User: A tyrosine on a helix, next to an exposed strand, marks this site on a bacterial thioesterase superfamily protein. How does my 63-residue minibinder meet it?

Target: MQKDEFALQEPVHRHALRVLYGDTDAGGVVYYANYLRFCEAGRTELMRAQVVSYRSLEEQGVILPVVDCRVRYKASARYDDLLTVETSLVEVKAVSCRFNYRLSNEQGRLLALAYTTHAAVDRSGKLTRLPPEILAGLQKLAATP

Starting binder: GRRVHLTFSEPLEDNDVNLDQFEELFNRAYEVARKAGAADDIDLYIHVHDGELVLELEFEVDD

The predicted pose of the binder on its target:
Amino acid sequence: MQKDEFALQEPVHRHALRVLYGDTDAGGVVYYANYLRFCEAGRTELMRAQVVSYRSLEEQGVILPVVDCRVRYKASARYDDLLTVETSLVEVKAVSCRFNYRLSNEQGRLLALAYTTHAAVDRSGKLTRLPPEILAGLQKLAATP
Amino acid sequence: GRRVHLTFSEPLEDNDVNLDQFEELFNRAYEVARKAGAADDIDLYIHVHDGELVLELEFEVDD
């Protein structure tokens, strides 16, 4: 049985972004860590479109810090590339969730695969349950085959 | 090619993990892998273990 830790699942949210000078080193190659910022952009827009903005969640007293993440770096992106960040919510629990990502360029070349795992915490940093309506929205996304 | 695996850890200051701390560690790991001659297939994993932020770096080098 094959286990693909980076597999996307429907629905897949797609977010496009342009690589800027600030994303790159002197040679025009994207700094590795900026792939995490690209993933954040994709995740942020997925949440806004399908569930709730992070700002709205924080106003309810809940934040979702990253507690682990993994990136498999496949190829470099360069200044002025148009990237697509594909994001899926692949796991939801009462106090945590996980997103998977695929980053590609305009020619369809795979640049990176990633996942981030998030814990739900209150403003003091203590584990807390996701608000019921938000948990239900996340569960619908993760359960959709 | 050869597979290289490196592990780094540092104390988690306030038990408060955020994306900026992860990004700084990823940048440092990338520089280590690049100096070691890593190809573009670089695996990085950052997680919290026993109050420490642990980074695992894995990559191949071409002979």
């Amino acid at each position: 049985m094959q286990k693909d830790e980076f597999a996307l699942q429907e629905p897949v949210h797609r977010h496009a972004l342009r690589v800027l000078y600030g994303d790159t080193d002197a040679g025009g190659v994207v700094y590795y860590a900026n792939y995490l910022r690209f993933c954040e952009a994709g995740r942020t827009e997925l949440m806004r479109a399908q569930v709730v903005s992070y700002r709205s969640l924080e106003e309810q007293g809940v934040i979702l810090p990253v507690v682990d993440c993994r990136v498999r770096y496949k190829a470099s992106a360069r200044y002025d590339d148009l990237l697509t960040v594909e994001t899926s919510l692949v796991e939801v629990k009462a106090v945590s969730c996980r997103f998977n990502y695929r980053l590609s360029n305009e020619q369809g070349r795979l640049l990176a695969l990633a996942y981030t795992t998030h814990a739900a915490v209150d403003r003091s940093g203590k584990l807390t349950r996701l608000p019921p309506e938000i948990l239900a929205g996340l569960q619908k996304l993760a359960a959709t085959p | 090619g050869r597979r290289v695996h490196l592990t780094f850890s540092e104390p988690l200051e306030d038990n408060d993990v955020n994306l900026d701390q992860f990004e700084e560690l990823f940048n440092r790991a990338y520089e280590v892998a690049r100096k070691a001659g890593a190809a573009d297939d670089i695996d990085l994993y950052i997680h919290v273990h026993d109050g420490e932020l642990v980074l695992e770096l894995e990559f191949e080098v071409d002979d």

Model: That tyrosine is the target's Y32. The binder's first helix lies against it and its neighbours A33, L36 and R37, while the binder's second strand forms backbone hydrogen bonds with target C69, V71 and Y73. All structures and binding changes here are computed predictions, with no laboratory measurement behind them. Each trial is compared with the template, meaning the best design so far.

User: What does R34K do in the binder's first helix?

Model: It ranks about the same, so the template stays. Both side chains are positive, and neither makes a lasting contact with the target.

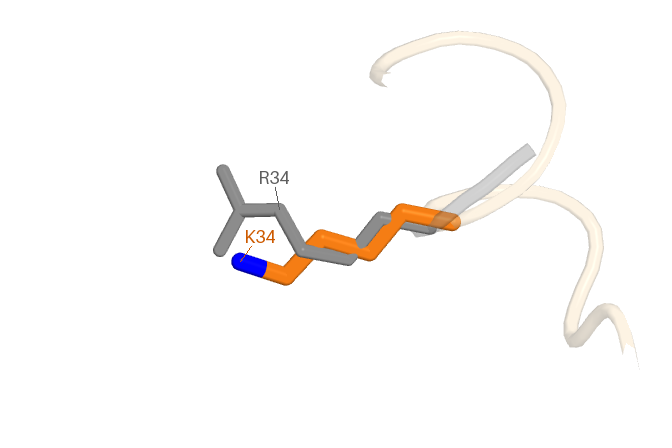
R34K, with the old side chain gray and the new one orange; target residues, blue in other close-ups, are too distant to appear. Only one of the repeated predictions is pictured each time, with dashes for its possible hydrogen bonds; the description keeps to bonds found in a majority of the models.

User: And F22I, in the same helix?

Model: Predicted affinity is essentially unchanged, and F22 stays. The ring rests along target V66 through C69, whereas isoleucine only grazes target L36. A new salt bridge from binder D20 to target R37 may help offset the loss.

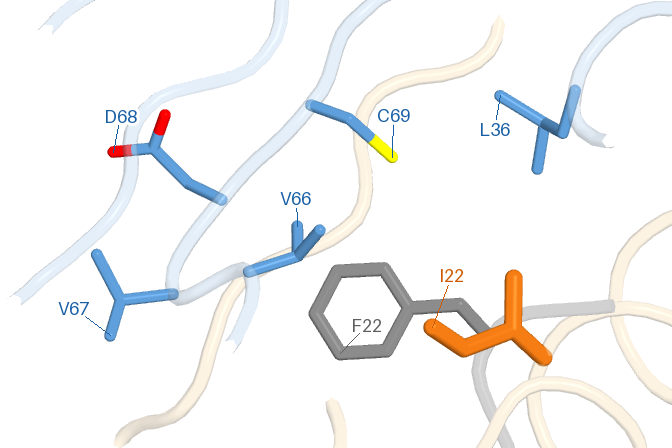
F22I with target L36 and V66 through C69.

User: What about E23S next door?

Model: It is expected neither to help nor to hurt, and is not kept. Glutamate touches target A33 and L36 and pairs with R37, while serine just brushes A33. Glutamate also sits near the target's negative E40, so lost attraction and relieved repulsion may cancel.

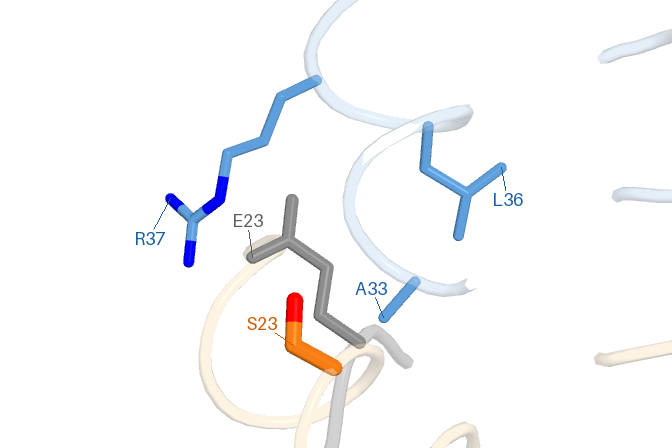
E23S with target A33, L36 and R37.

User: How does the loop mutation D40E fare?

Model: It ranks level with the template, which stands. Aspartate only skims target Y73 and K74, and the longer glutamate finds no regular partner.

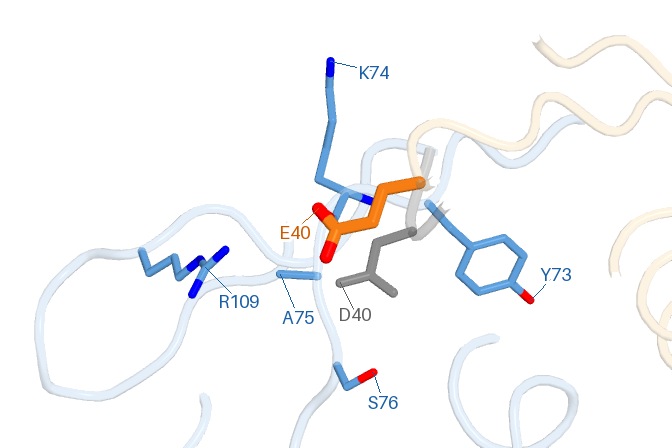
D40E near target Y73, K74 and A75.

User: And N27Q, back in the helix?

Model: Predicted affinity hardly moves, so N27 remains. Asparagine hydrogen-bonds to the backbone of target A33, while glutamine leans on target Y31 instead, apparently an even trade.

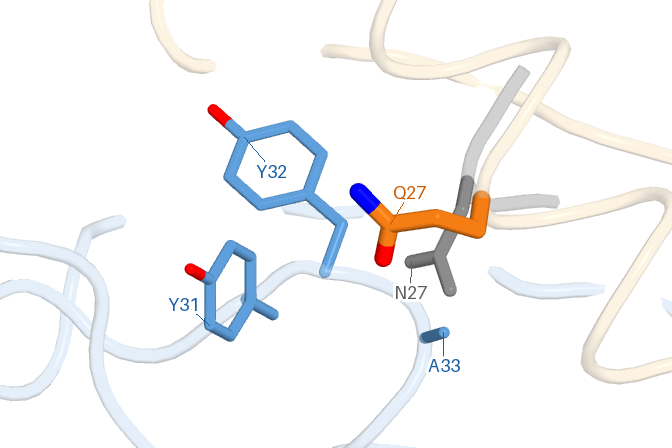
N27Q with target Y31, Y32 and A33.

User: What happens with F26I?

Model: It ranks higher and becomes the template. From the helix, phenylalanine reaches target Y32, A33, L36, C69 and V71, while isoleucine keeps only Y32 and A33. Meanwhile binder I46 settles against target C69, and binder D20 pairs with target R37. The smaller side chain may let the surrounding interface seat better.

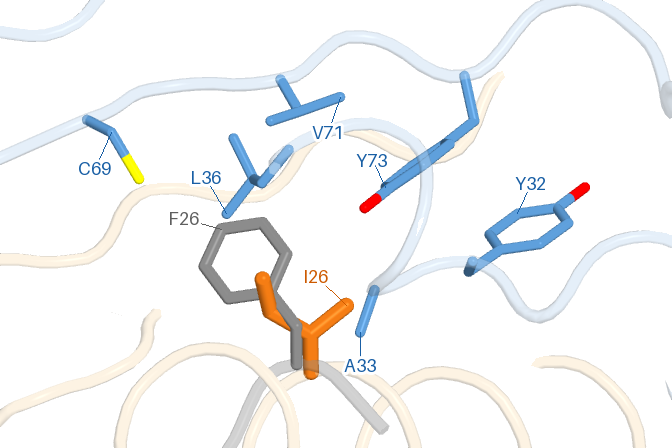
F26I with target Y32, A33, L36, C69 and V71.

User: What about L44Q, in the second strand?

Model: Predicted affinity is far lower, and L44 stays. Leucine makes a backbone hydrogen bond with target V71 and rests against target Y73. With glutamine, the binder cannot be placed reliably, so there are no new contacts to read. A polar amide probably suits this hydrophobic spot poorly.

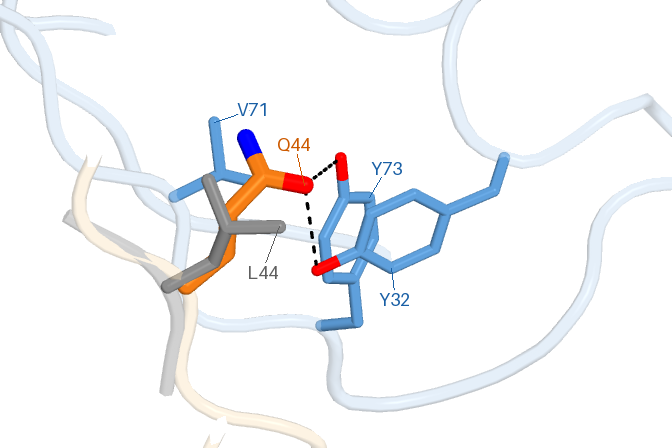
L44Q with target Y32, V71 and Y73.

User: And L44F at that position?

Model: This is expected to hurt, so it is dropped. Phenylalanine preserves both the bond to target V71 and the packing against Y73, so the contacts do not explain the result. The rigid ring may simply fit less comfortably.

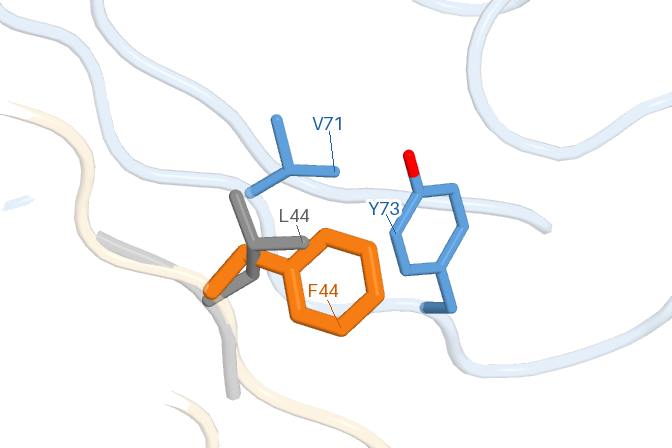
L44F with target V71 and Y73.

User: What does L19A do in the loop before the helix?

Model: It ranks lower and is set aside. Leucine nestles against target L36 and V66, contacts that alanine loses, and the salt bridge from binder D20 to target R37 also disappears. A methyl group may be too small to support this loop.

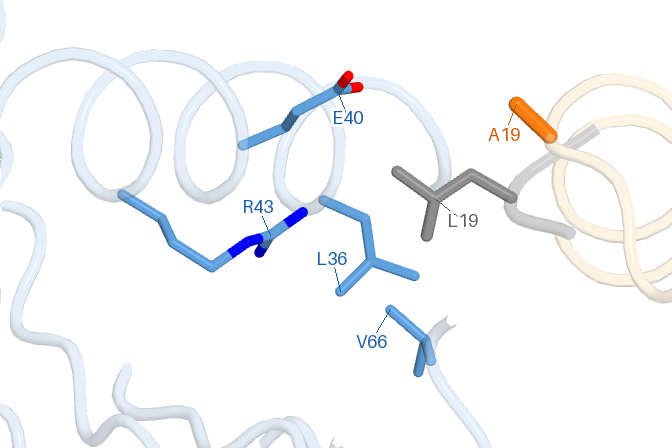
L19A with target L36, E40, R43 and V66.

User: How about L19I?

Model: The ranking is about the same, leaving L19 in place. Isoleucine also lacks steady contact with target L36 and V66, so losing those cannot alone explain the alanine result. Hydrophobic bulk may matter more than the exact contacts.

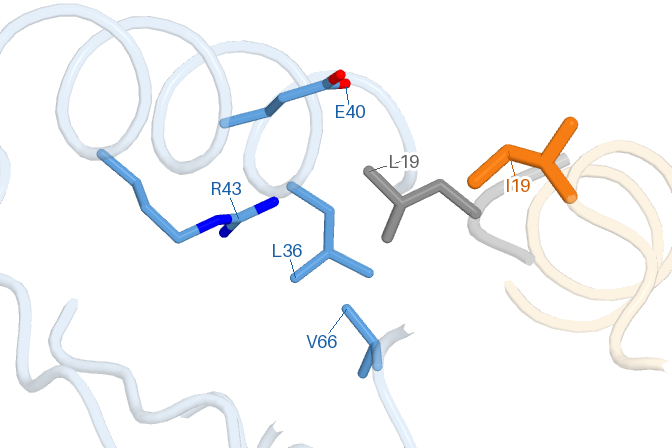
L19I with target L36, E40, R43 and V66.

User: What comes of I26L?

Model: Predicted affinity is lower, so I26 is retained. Leucine touches target A33 but loses Y32, and binder N27 loses its hydrogen bond to the A33 backbone. Since isoleucine outranks both its isomer and phenylalanine, its branching close to the backbone seems to suit this spot.

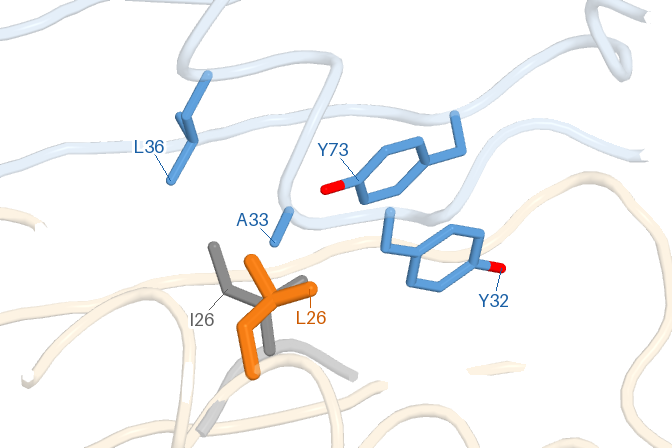
I26L with target Y32, A33, L36 and Y73.

User: And the charge reversal E23R?

Model: It makes no clear difference to the ranking, and E23 stays. Arginine still lies against target A33 and now packs beside R37, but the salt bridges to R37 from binder positions 23 and 20 are gone. Those pairings appear dispensable.

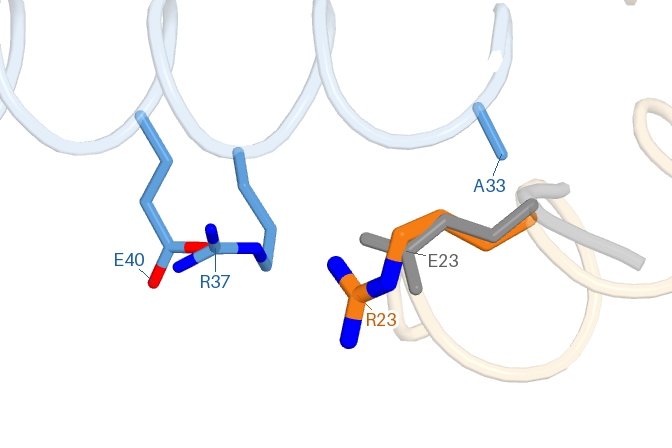
E23R with target A33, R37 and E40.

User: What does I42V do in the second strand?

Model: It is expected to help, and joins the template. Valine keeps the backbone hydrogen bond to target Y73 and adds packing against target Y32 and Y73. Binder Y30 also gains a hydrogen bond to target D25. Trimming a carbon may let the strand sit more snugly against the aromatic rings.

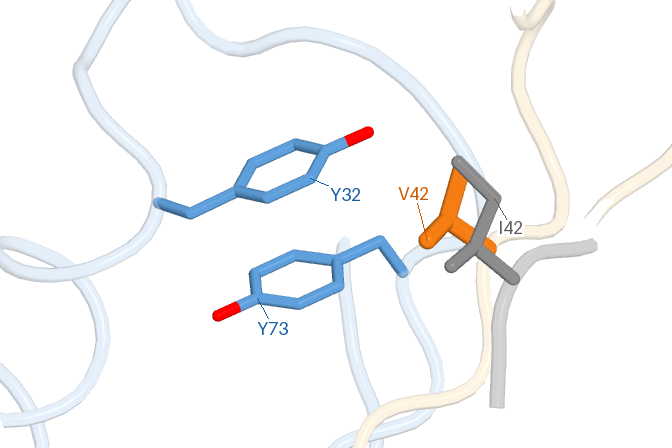
I42V with target Y32 and Y73.

User: How does F22V fare?

Model: The design ranks lower, so F22 remains. Valine gives up the ring's contacts with target V66 and C69, and the bond from binder Y30 to target D25 is lost. Isoleucine is tolerated here on the starting template, so either valine is too small or the changed surroundings make the ring more important.

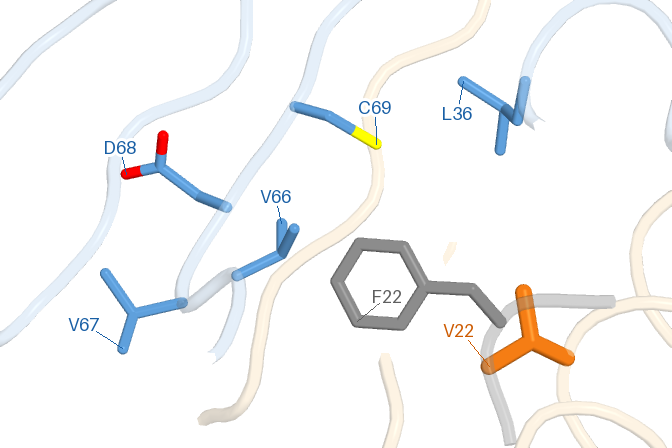
F22V with target L36 and V66 through C69.

User: And D43E, on the strand?

Model: Predicted affinity holds steady, and the mutation is not adopted. Either acid forms a salt bridge with target R72, and glutamate's added packing against that arginine brings no evident benefit.

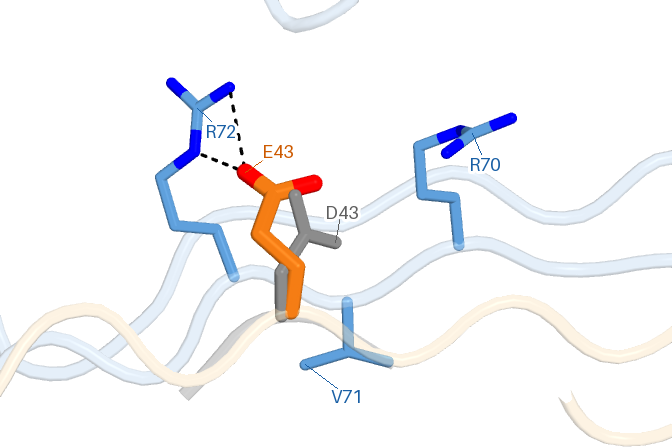
D43E with target R70, V71 and R72.

User: What about V48P, farther along?

Model: It ranks higher and is carried forward. Valine only brushes target V67, and proline is in similarly faint contact with V67 and D68, so the contacts offer little explanation. Proline restricts the backbone and might steady this part of the strand.

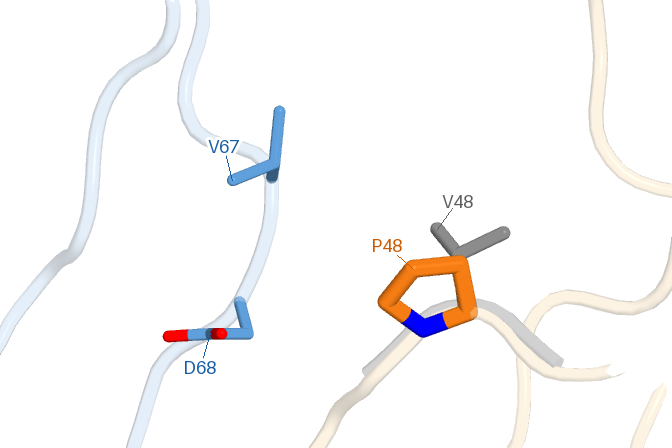
V48P with target V67 and D68.

User: What does Y30E do in the helix?

Model: Predicted affinity is higher, making this the template. Tyrosine hydrogen-bonds to target D25, whereas glutamate bonds to the backbone of target Y32 while keeping the packing against Y31 and Y32. Binder R34 now forms a salt bridge with target D25. A carboxylate is a good acceptor for a backbone amide, and removing the ring plausibly opens D25 to the arginine.

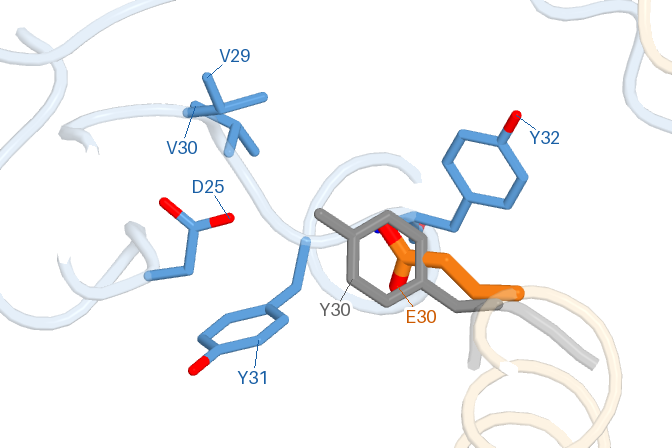
Y30E with target D25, Y31 and Y32.

User: Which design is best overall?

Model: The one carrying F26I/Y30E/I42V/V48P, which ranks far higher than the start and has a confidently predicted interface.

Final binder: GRRVHLTFSEPLEDNDVNLDQFEELINRAEEVARKAGAADDVDLYIHPHDGELVLELEFEVDD

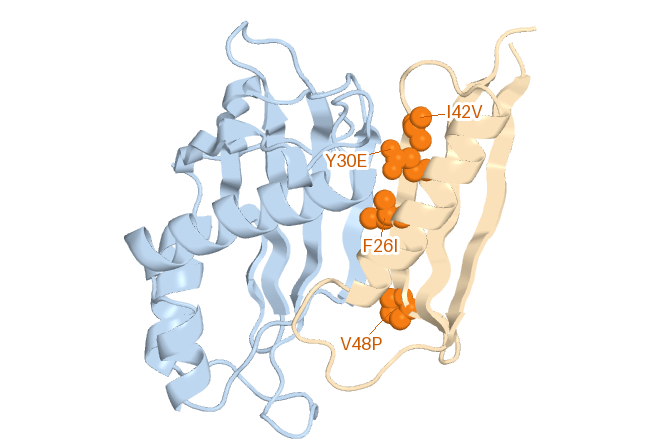
The whole final complex, with the target pale blue, the binder pale orange and side chains that differ from the start as orange spheres.

User: So what does this target want from a binder?

Model: The predictions favor a strand whose positions 42, 44 and 46 pair with the backbone of target Y73, V71 and C69, plus compact hydrophobic side chains around the target's Y32 and Y73. On the binder, that means isoleucine at 26, valine at 42 and leucine at 44. They also favor proline at 48 and glutamate at 30, which bonds to the target's Y32 backbone while binder R34 meets target D25. Sizeable hydrophobic residues at binder 19 and 22 cover target L36 and V66 through C69.

The predictions argue most strongly against glutamine at binder 44, and also against phenylalanine at 44 or 26, leucine at 26, alanine at 19 and valine at 22. Binder positions 23, 27, 40 and 43 tolerate the substitutions tried, with no expected gain.